# Mutating a minibinder against a DUF3515 protein

The target is a DUF3515 domain-containing protein from Nocardioides.

Target sequence: MLALLLPAVLTGCSALPGGSDDLPDLTEEEAASCARLVDALPDPLAGEDLTGRDDRTASWGAIELTCGVEEPEAYDEFAACIQVRRVGWFVPDSELEDLTGDATATALTTTPYVALHVPGELRGAGVDLMLAQLARPMKAELEAGEPCR

Starting binder: SELEELIEEFKELYEEHFKGFFKKVEKELDELDGPDDPDDPNDPNFPGNSPNYRAYILFQVKVALFNYYVKKGDLKKLKEILAFFKALKDAVQ

A model of the two together, with the target as the first chain:
């Protein structure tokens, strides 16, 4: 009367390509700082009402913030960040060039990194104003990382 | 080469006309980012509403695009950006 249960723990969850699991895992401290950031986010953002949030993301209609993203693939050693109230944001050059398309600004001067996605139809609300509003809560709730220049 | 000439022209414009402006704007940012400073975009004193601050952001975007077009070797775009900087240097002096 001895049943051997073989514990088969599947540890390969990180191998799933192209799913909702694109976001990196956060440390406990990073997750706590993201939760504090989301709680402190402005309502409205550049005139757009806050429509949803959880402990890591927020939305103002189709404008979406994500706390804890990877460094963008488009970022290279020649890329420059745009400093907005001492927070440095990277926007891919094609999205800076085309003011009518979708844009994603990624803060690279905080830990964790934060992405703000702005649909093309909302670029006219003022992405620079959005980033200016985000600066204080981001500096207050997130750790300062390496500068970008 | 013409690319090298345009890069050098940008460096001279920056050093002579814009480096001081950026220093001034950065100092003003430190003065506007205290806990008592406005955080409401409807307040005219909100830093995001400052004309100098908006000009500083616009300059940074144009610098980023200049560097992008240097990498691409797009001489036409570089000349357009340099013309923008030349026109704007008189406005920020």
């Amino acid at each position: 009367m001895l049943a051997l249960l073989l514990p088969a723990v599947l540890t390969g969850c990180s191998a799933l390509p192209g799913g909702s699991d694109d976001l990196p895992d956060l440390t406990e401290e990073e997750a706590a700082s993201c939760a504090r950031l989301v709680d402190a986010l402005p309502d409205p953002l550049a005139g757009e009402d806050l429509t949803g949030r959880d402990d890591r993301t927020a939305s103002w209609g189709a404008i979406e913030l994500t706390c804890g993203v990877e460094e963008p693939e488009a970022y290279d050693e020649f890329a420059a960040c745009i400093q907005v109230r001492r927070v440095g944001w990277f926007v891919p050059d094609s999205e800076l060039e085309d003011l009518t398309g979708d844009a994603t600004a990624t803060a690279l001067t905080t830990t964790p990194y934060v992405a703000l996605h702005v649909p093309g139809e909302l670029r006219g609300a003022g992405v620079d104003l959005m980033l200016a509003q985000l600066a204080r809560p981001m500096k207050a709730e997130l750790e300062a990382g390496e500068p970008c220049r | 080469s013409e690319l090298e000439e345009l890069i050098e022209e940008f460096k001279e414009l920056y050093e002579e006309h814009f480096k001081g402006f950026f220093k001034k704007v950065e100092k003003e940012l430190d003065e506007l980012d205290g806990p008592d400073d406005p955080d409401d975009p409807n307040d005219p004193n909100f830093p995001g509403n400052s004309p100098n601050y908006r000009a500083y952001i616009l300059f940074q975007v144009k610098v980023a695009l200049f560097n992008y077009y240097v990498k691409k070797g797009d001489l036409k775009k570089l000349k357009e950006i340099l013309a923008f900087f030349k026109a704007l240097k008189d406005a920020v002096q």

All structures and binding changes here are computed predictions, not measurements.

## Design 1: Phe46 to Tyr, Val61 to Met, Leu65 to Asn, Lys71 to Arg

In the binder's loop, Phe46 rests on target Leu129, Ala132 and Gln133. In its second helix, Val61 and Leu65 share target Leu96, and Lys71 pairs with target Asp76. True or false: this variant is predicted to bind less tightly than the starting baseline?

Result: True, far less tightly. No reliable pose emerges, so contacts cannot explain the loss.

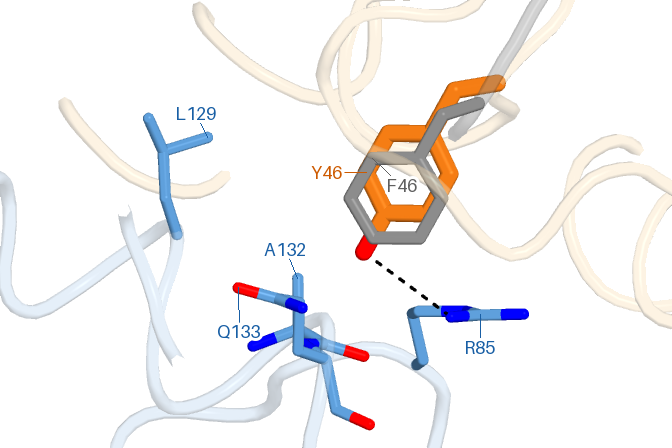
Phe46 to Tyr near target Leu129, Ala132 and Gln133, with the old side chain gray, the new orange and the target blue. Only one of the repeated predictions is pictured each time, with dashes for its possible hydrogen bonds; the discussion ignores those that don't recur across predictions.

## Design 2: Asp39 to Thr, Tyr53 to Arg, Arg54 to Met, Leu65 to Met

On the second helix, Tyr53 contacts target Val84 and Arg85, and Arg54 forms a salt bridge with target Asp128. True or false: these mutations weaken predicted binding?

Result: True, greatly. Arg53 finds no steady partner and Met54 loses the bridge, both plausible causes. Thr39 and Met65 preserve the old contacts.

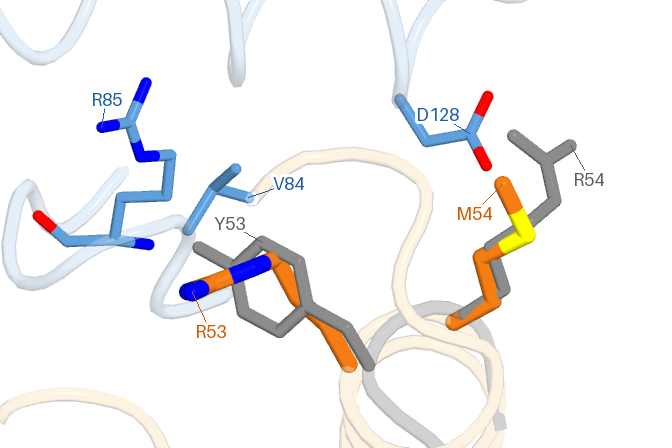
Tyr53 to Arg and Arg54 to Met near target Val84, Arg85 and Asp128.

## Design 3: Phe46 to Trp

Phe46 lies against a target helix at Leu129, Ala132 and Gln133. Keep or toss?

Result: Keep; predicted binding improves, making this the baseline. Trp46 meets the same residues, and its larger ring probably covers them better. Elsewhere, Lys71 gains a salt bridge to target Asp93.

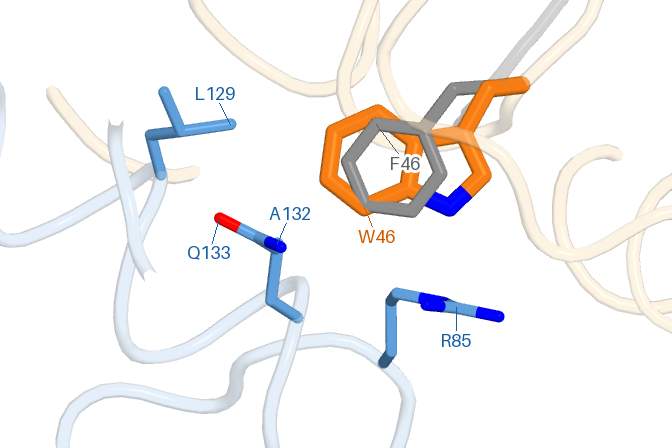
Phe46 to Trp near target Leu129, Ala132 and Gln133.

## Design 4: Tyr53 to Phe

Tyr53 leans on target Val84 and Arg85, hydrogen-bonding to the latter's backbone. What is the expected binding outcome?

Result: Probably about unchanged, and the baseline keeps Tyr53. Phe53 loses the hydrogen bond but nestles against target Val84, Asp128 and Ala132, which may compensate.

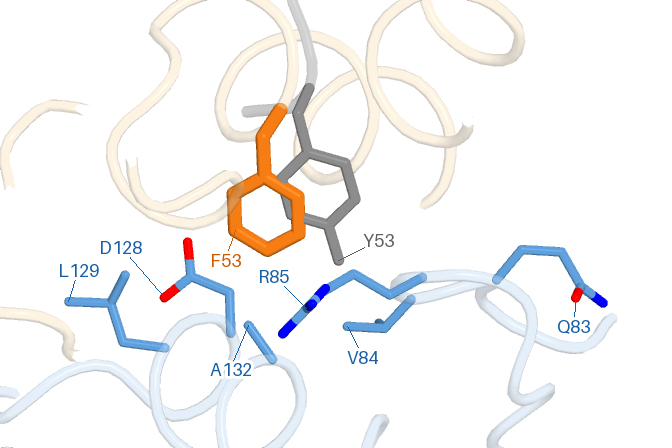
Tyr53 to Phe near target Val84, Arg85, Asp128 and Ala132.

## Design 5: Pro41 to Ala

The binder's loop residue Pro41 touches target Gln133. In what direction, if any, does predicted binding move?

Result: Sharply downward. Ala41 holds no steady contact, and Lys71 loses its bridge to target Asp93. Proline's rigid ring probably shapes the loop as well as supplying packing.

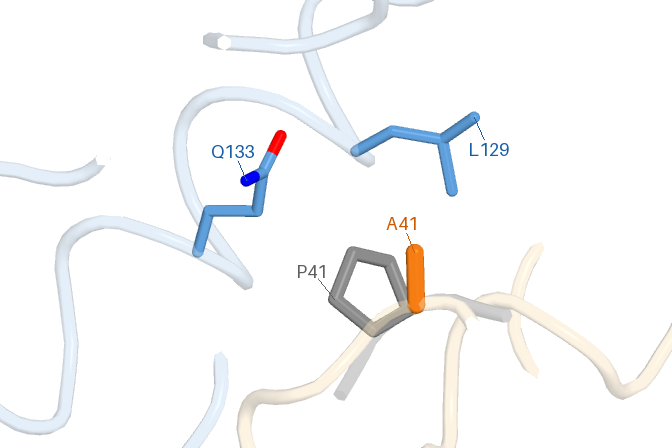
Pro41 to Ala near target Leu129 and Gln133.

## Design 6: Pro35 to Glu, Asp37 to Glu, Tyr56 to Asn, Leu65 to Phe

Pro35 grazes target Arg136, with which Asp37 makes a backbone hydrogen bond. Tyr56 skims target Gln83, and Leu65 sits on target Leu96 and Glu97. What is the impact on predicted binding strength?

Result: It decreases greatly. Phe65 retains the old partners and Glu37 gains a bridge to target Arg85, but binder Asp33 and Asp39 each lose one. Disturbed charge pairing in the loop may contribute.

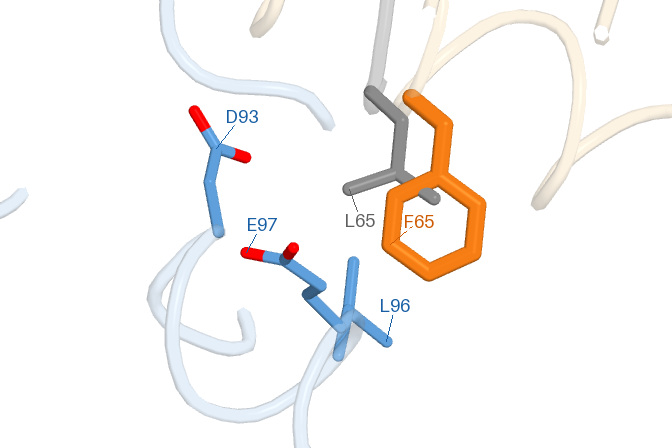
Leu65 to Phe near target Asp93, Leu96 and Glu97.

## Design 7: Pro41 to Thr, Trp46 to Leu, Arg54 to Ser, Lys71 to Glu

Pro41 and Trp46 share target Gln133. Arg54 pairs with target Asp128, and Lys71 with target Asp76 and Asp93. True or false: this variant is predicted to bind less tightly than the baseline?

Result: True, by a wide margin, with no dependable pose. Reduced loop packing and an acid facing two aspartates are possible causes.

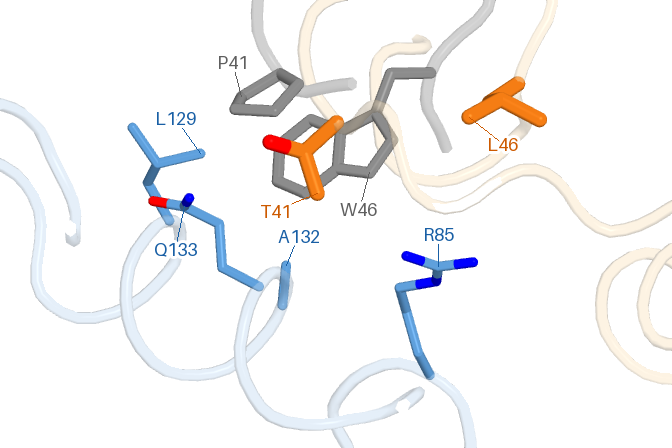
Trp46 to Leu and Pro41 to Thr near target Leu129, Ala132 and Gln133.

## Design 8: Pro47 to Ala, Leu65 to Phe, Asn67 to Met, Lys71 to Arg

Pro47 rests on target Arg85, and Leu65 on target Leu96 and Glu97. Asn67 brushes target Phe78, while Lys71 bridges target Asp76 and Asp93. True or false: predicted binding weakens?

Result: True, severely. Arg71 keeps both bridges and adds a hydrogen bond, but Ala47 hardly reaches target Arg85, and binder Asp33 and Asp39 each lose a bridge. The cost may lie in the loop.

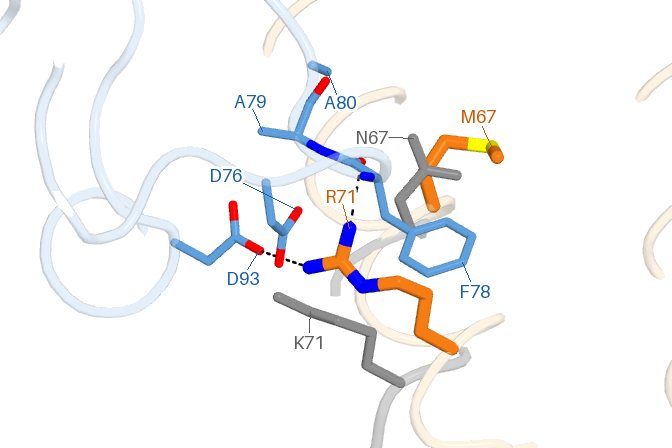
Lys71 to Arg and Asn67 to Met near target Asp76, Phe78 and Asp93.

## Design 9: Glu28 to Tyr, Trp46 to Asp, Arg54 to Gly, Leu65 to Arg

Glu28 has no steady partner, and Arg54 pairs with target Asp128. Trp46 and Leu65 cover target Leu129 and Leu96, respectively. Keep or toss?

Result: Toss; predicted binding worsens greatly, and the pose is uncertain. Charged side chains probably suit those target leucines poorly, and glycine may loosen the binder's helix.

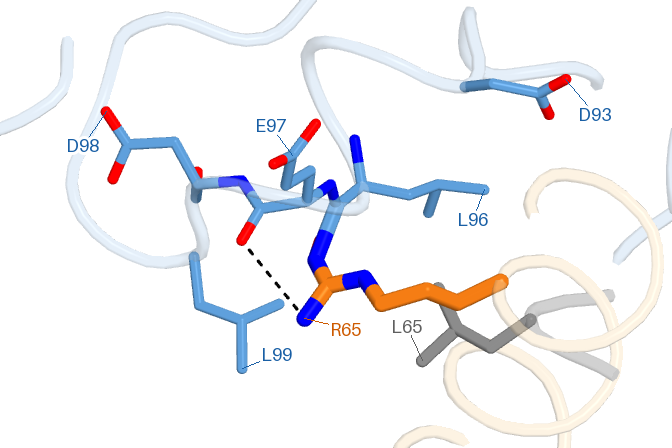
Leu65 to Arg near target Asp93, Leu96 and Glu97.

## Design 10: Asp39 to Leu, Tyr56 to Phe, Leu65 to Gln, Asn67 to Gly

Asp39 pairs with target Arg85, and Leu65 covers target Leu96 and Glu97. Tyr56 and Asn67 make only glancing contacts. What is the expected binding outcome?

Result: Probably much diminished binding. Phe56 settles onto target Gln83, but Leu39 cannot form a salt bridge, and Gln65 trades packing for a hydrogen bond to the target's Leu96 backbone. These losses may outweigh the gains.

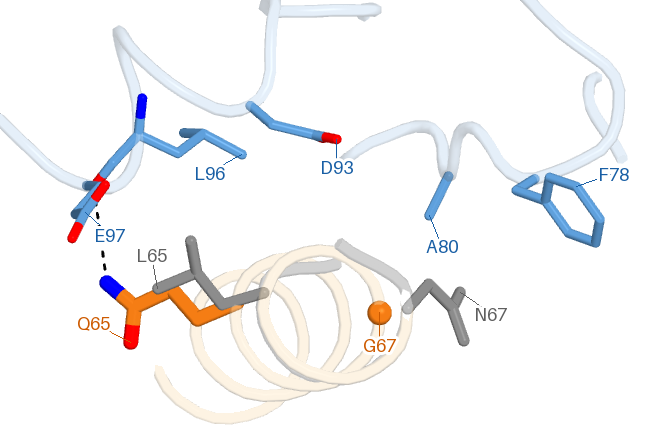
Leu65 to Gln and Asn67 to Gly near target Phe78, Leu96 and Glu97.

## Design 11: Gly34 to Asp, Asp37 to Val, Tyr53 to Phe, Leu58 to Asp

Gly34 and Asp37 make backbone hydrogen bonds with target Arg136. Tyr53 contacts target Val84 and Arg85, while Leu58 has no steady partner. Which way, if any, does predicted binding move?

Result: Upward, and all four mutations enter the baseline. Both bonds to Arg136 survive, Phe53 packs as in Design 4, and binder Glu26 gains packing against target Arg86. Since Phe53 alone is neutral, the other mutations probably contribute, perhaps by placing Asp34 near the target's positive charges.

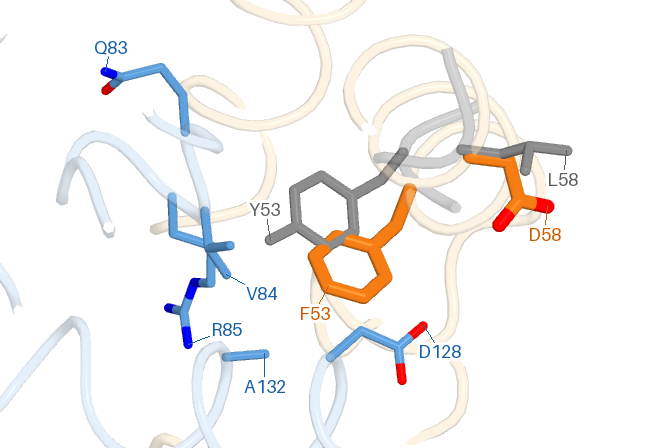
Tyr53 to Phe and Leu58 to Asp with target Val84, Asp128 and Ala132.

## Design 12: Asp39 to Gln, Gln60 to Trp, Leu65 to Lys, Lys71 to Asn

Asp39 bridges target Arg85 and Arg136, and Gln60 hydrogen-bonds to a target strand at Gln83. Leu65 covers target Leu96, and Lys71 pairs with target Asp93. True or false: predicted binding is looser than the baseline's?

Result: True, far looser. No trustworthy pose emerges, though removing so many polar partners together is a plausible cause.

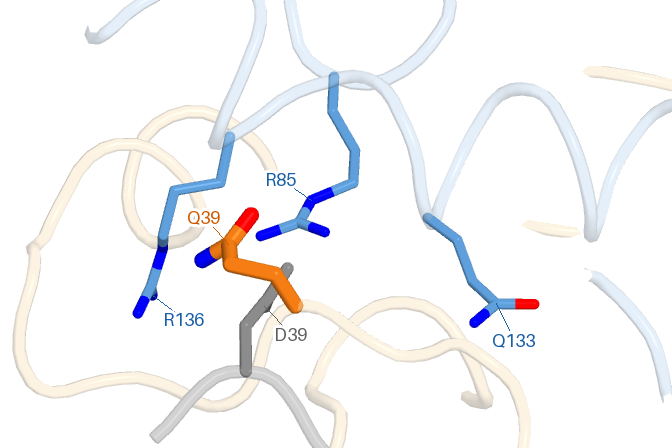
Asp39 to Gln, laid onto the baseline's pose, near target Arg85, Gln133 and Arg136.

## Design 13: Leu3 to Ile, Gly20 to Pro, Lys27 to Gln, Phe53 to Leu

Leu3, Gly20 and Lys27, in the first helix, lack steady target contacts. Phe53 meets target Val84, Asp128 and Ala132. Keep or toss?

Result: Keep; predicted binding improves, and all four join the baseline. Ile3 and Pro20 gain no partners, Gln27 only brushes target Arg86, and Leu53 skims target Arg85 and Ala132. The contacts do not explain the gain.

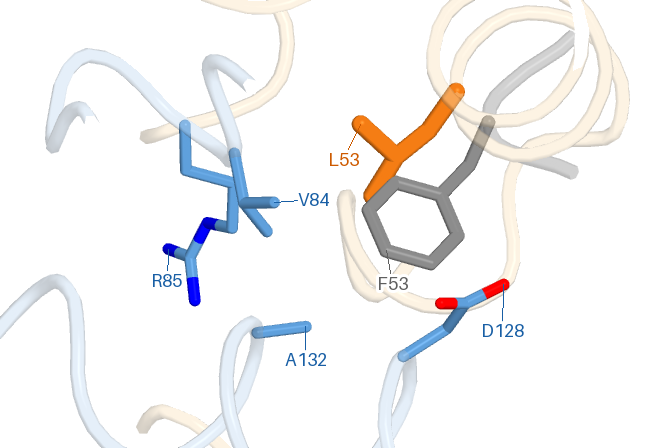
Phe53 to Leu near target Val84, Arg85, Asp128 and Ala132.

## Design 14: Asp30 to Val, Trp46 to Ala, Leu53 to Trp, Leu65 to Asn

Asp30 pairs with target Arg86, Trp46 and Leu65 cover their target leucines, and Leu53 makes light contact. How is predicted binding strength affected?

Result: It decreases greatly. Trp53 reaches target Ala132, but Val30 loses the salt bridge, Ala46 loses contact and Asn65 retains little. Given Design 3, the missing ring at 46 probably matters.

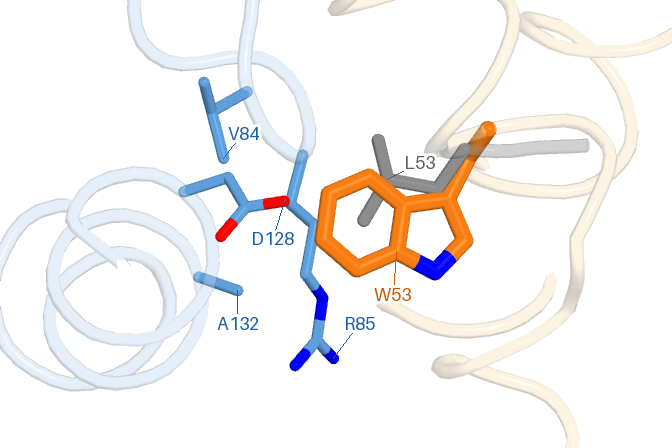
Leu53 to Trp near target Val84, Arg85, Asp128 and Ala132.

## Design 15: Gln27 to Arg, Asp33 to Glu, Ala64 to Glu, Leu65 to Ala

Asp33 bridges target Arg85, Arg136 and Lys139, and Leu65 covers target Leu96 and Glu97. Gln27 and Ala64 only graze the target. True or false: this variant is predicted to bind less tightly than the baseline?

Result: True. Glu33 loses target Lys139, and Ala65 gives up most packing. Glu64 meets target Ala80 and Leu96 but sits near the target's like-charged Asp93. Each change may contribute.

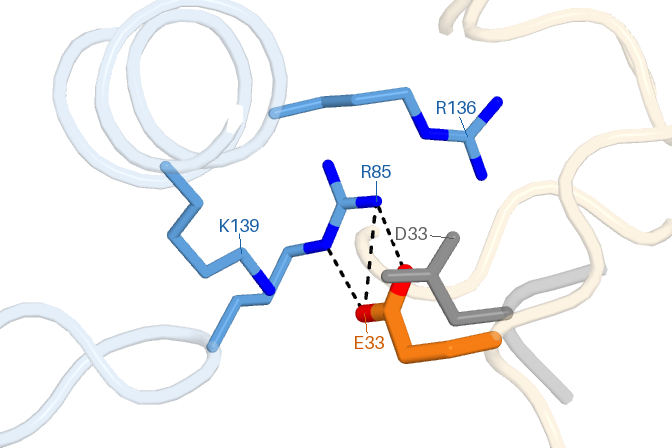
Asp33 to Glu near target Arg85, Arg136 and Lys139.

## Design 16: Lys11 to Glu, Gln27 to Lys, Pro47 to Gln, Tyr68 to Lys

Lys11 and Gln27 make little or no contact. Pro47 rests on target Arg85, and Tyr68 lies across target Asp93 and Glu97, hydrogen-bonding to the latter. What is the expected binding outcome?

Result: Probably diminished binding. Lys68 forms a salt bridge with target Glu97, but Gln47 loses contact and binder Leu65 leaves target Leu96. The new bridge seemingly cannot repay the lost packing.

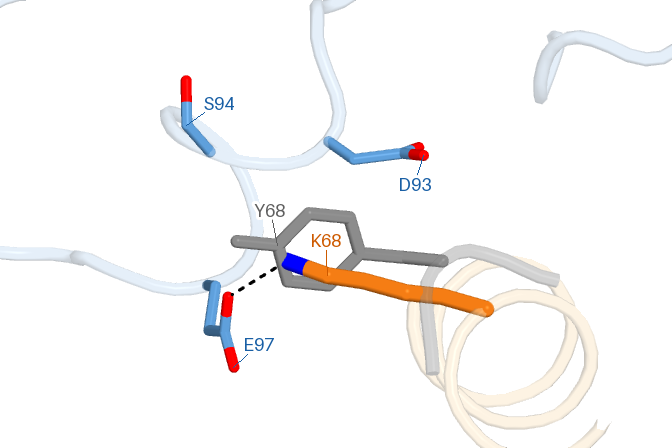
Tyr68 to Lys near target Asp93, Ser94 and Glu97.

## What this target wants from a binder

Design 13 is the best overall, with far better predicted binding than the start. It combines its own mutations with those of Designs 3 and 11, ending with leucine at 53.

Final binder: SEIEELIEEFKELYEEHFKPFFKKVEQELDELDDPDVPDDPNDPNWPGNSPNLRAYIDFQVKVALFNYYVKKGDLKKLKEILAFFKALKDAVQ

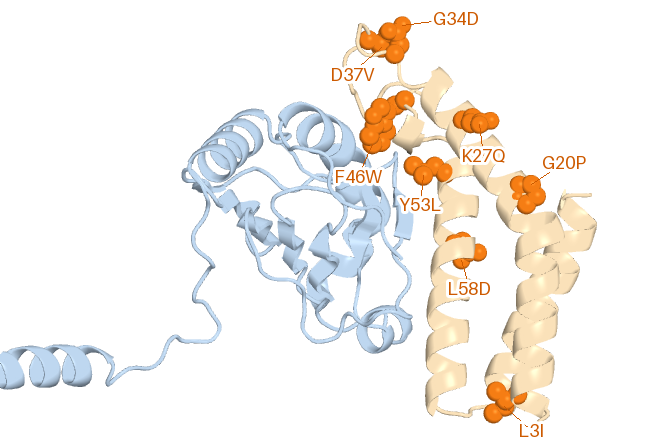
The final complex, with the target pale blue, the binder pale orange and side chains that differ from the start as orange spheres.

Single mutations give the clearest advice: the predictions favor tryptophan at binder position 46 and proline at 41, against the target helix bearing Leu129 to Gln133.

Contacts and combined mutations suggest the rest. Acids at binder positions 26, 30, 33 and 39 complement target Arg85, Arg86, Arg136 and Lys139, while Pro47 adds packing. Along the second helix, Tyr56, Ile57 and hydrogen-bonding Gln60 meet the target strand from Ile82 to Val84. Nonpolar Leu65, aromatic Tyr68 and Tyr69, and positive Lys71 engage the target helix bearing Asp93, Leu96 and Glu97. Binder position 53 accepts tyrosine, phenylalanine or leucine.

The predictions argue against shrinking Trp46, replacing Pro41 or Pro47, removing salt-bridging acids, or placing an acid beside target Asp93. Every design replacing Leu65 or Arg54 also fares worse, although neither is changed alone.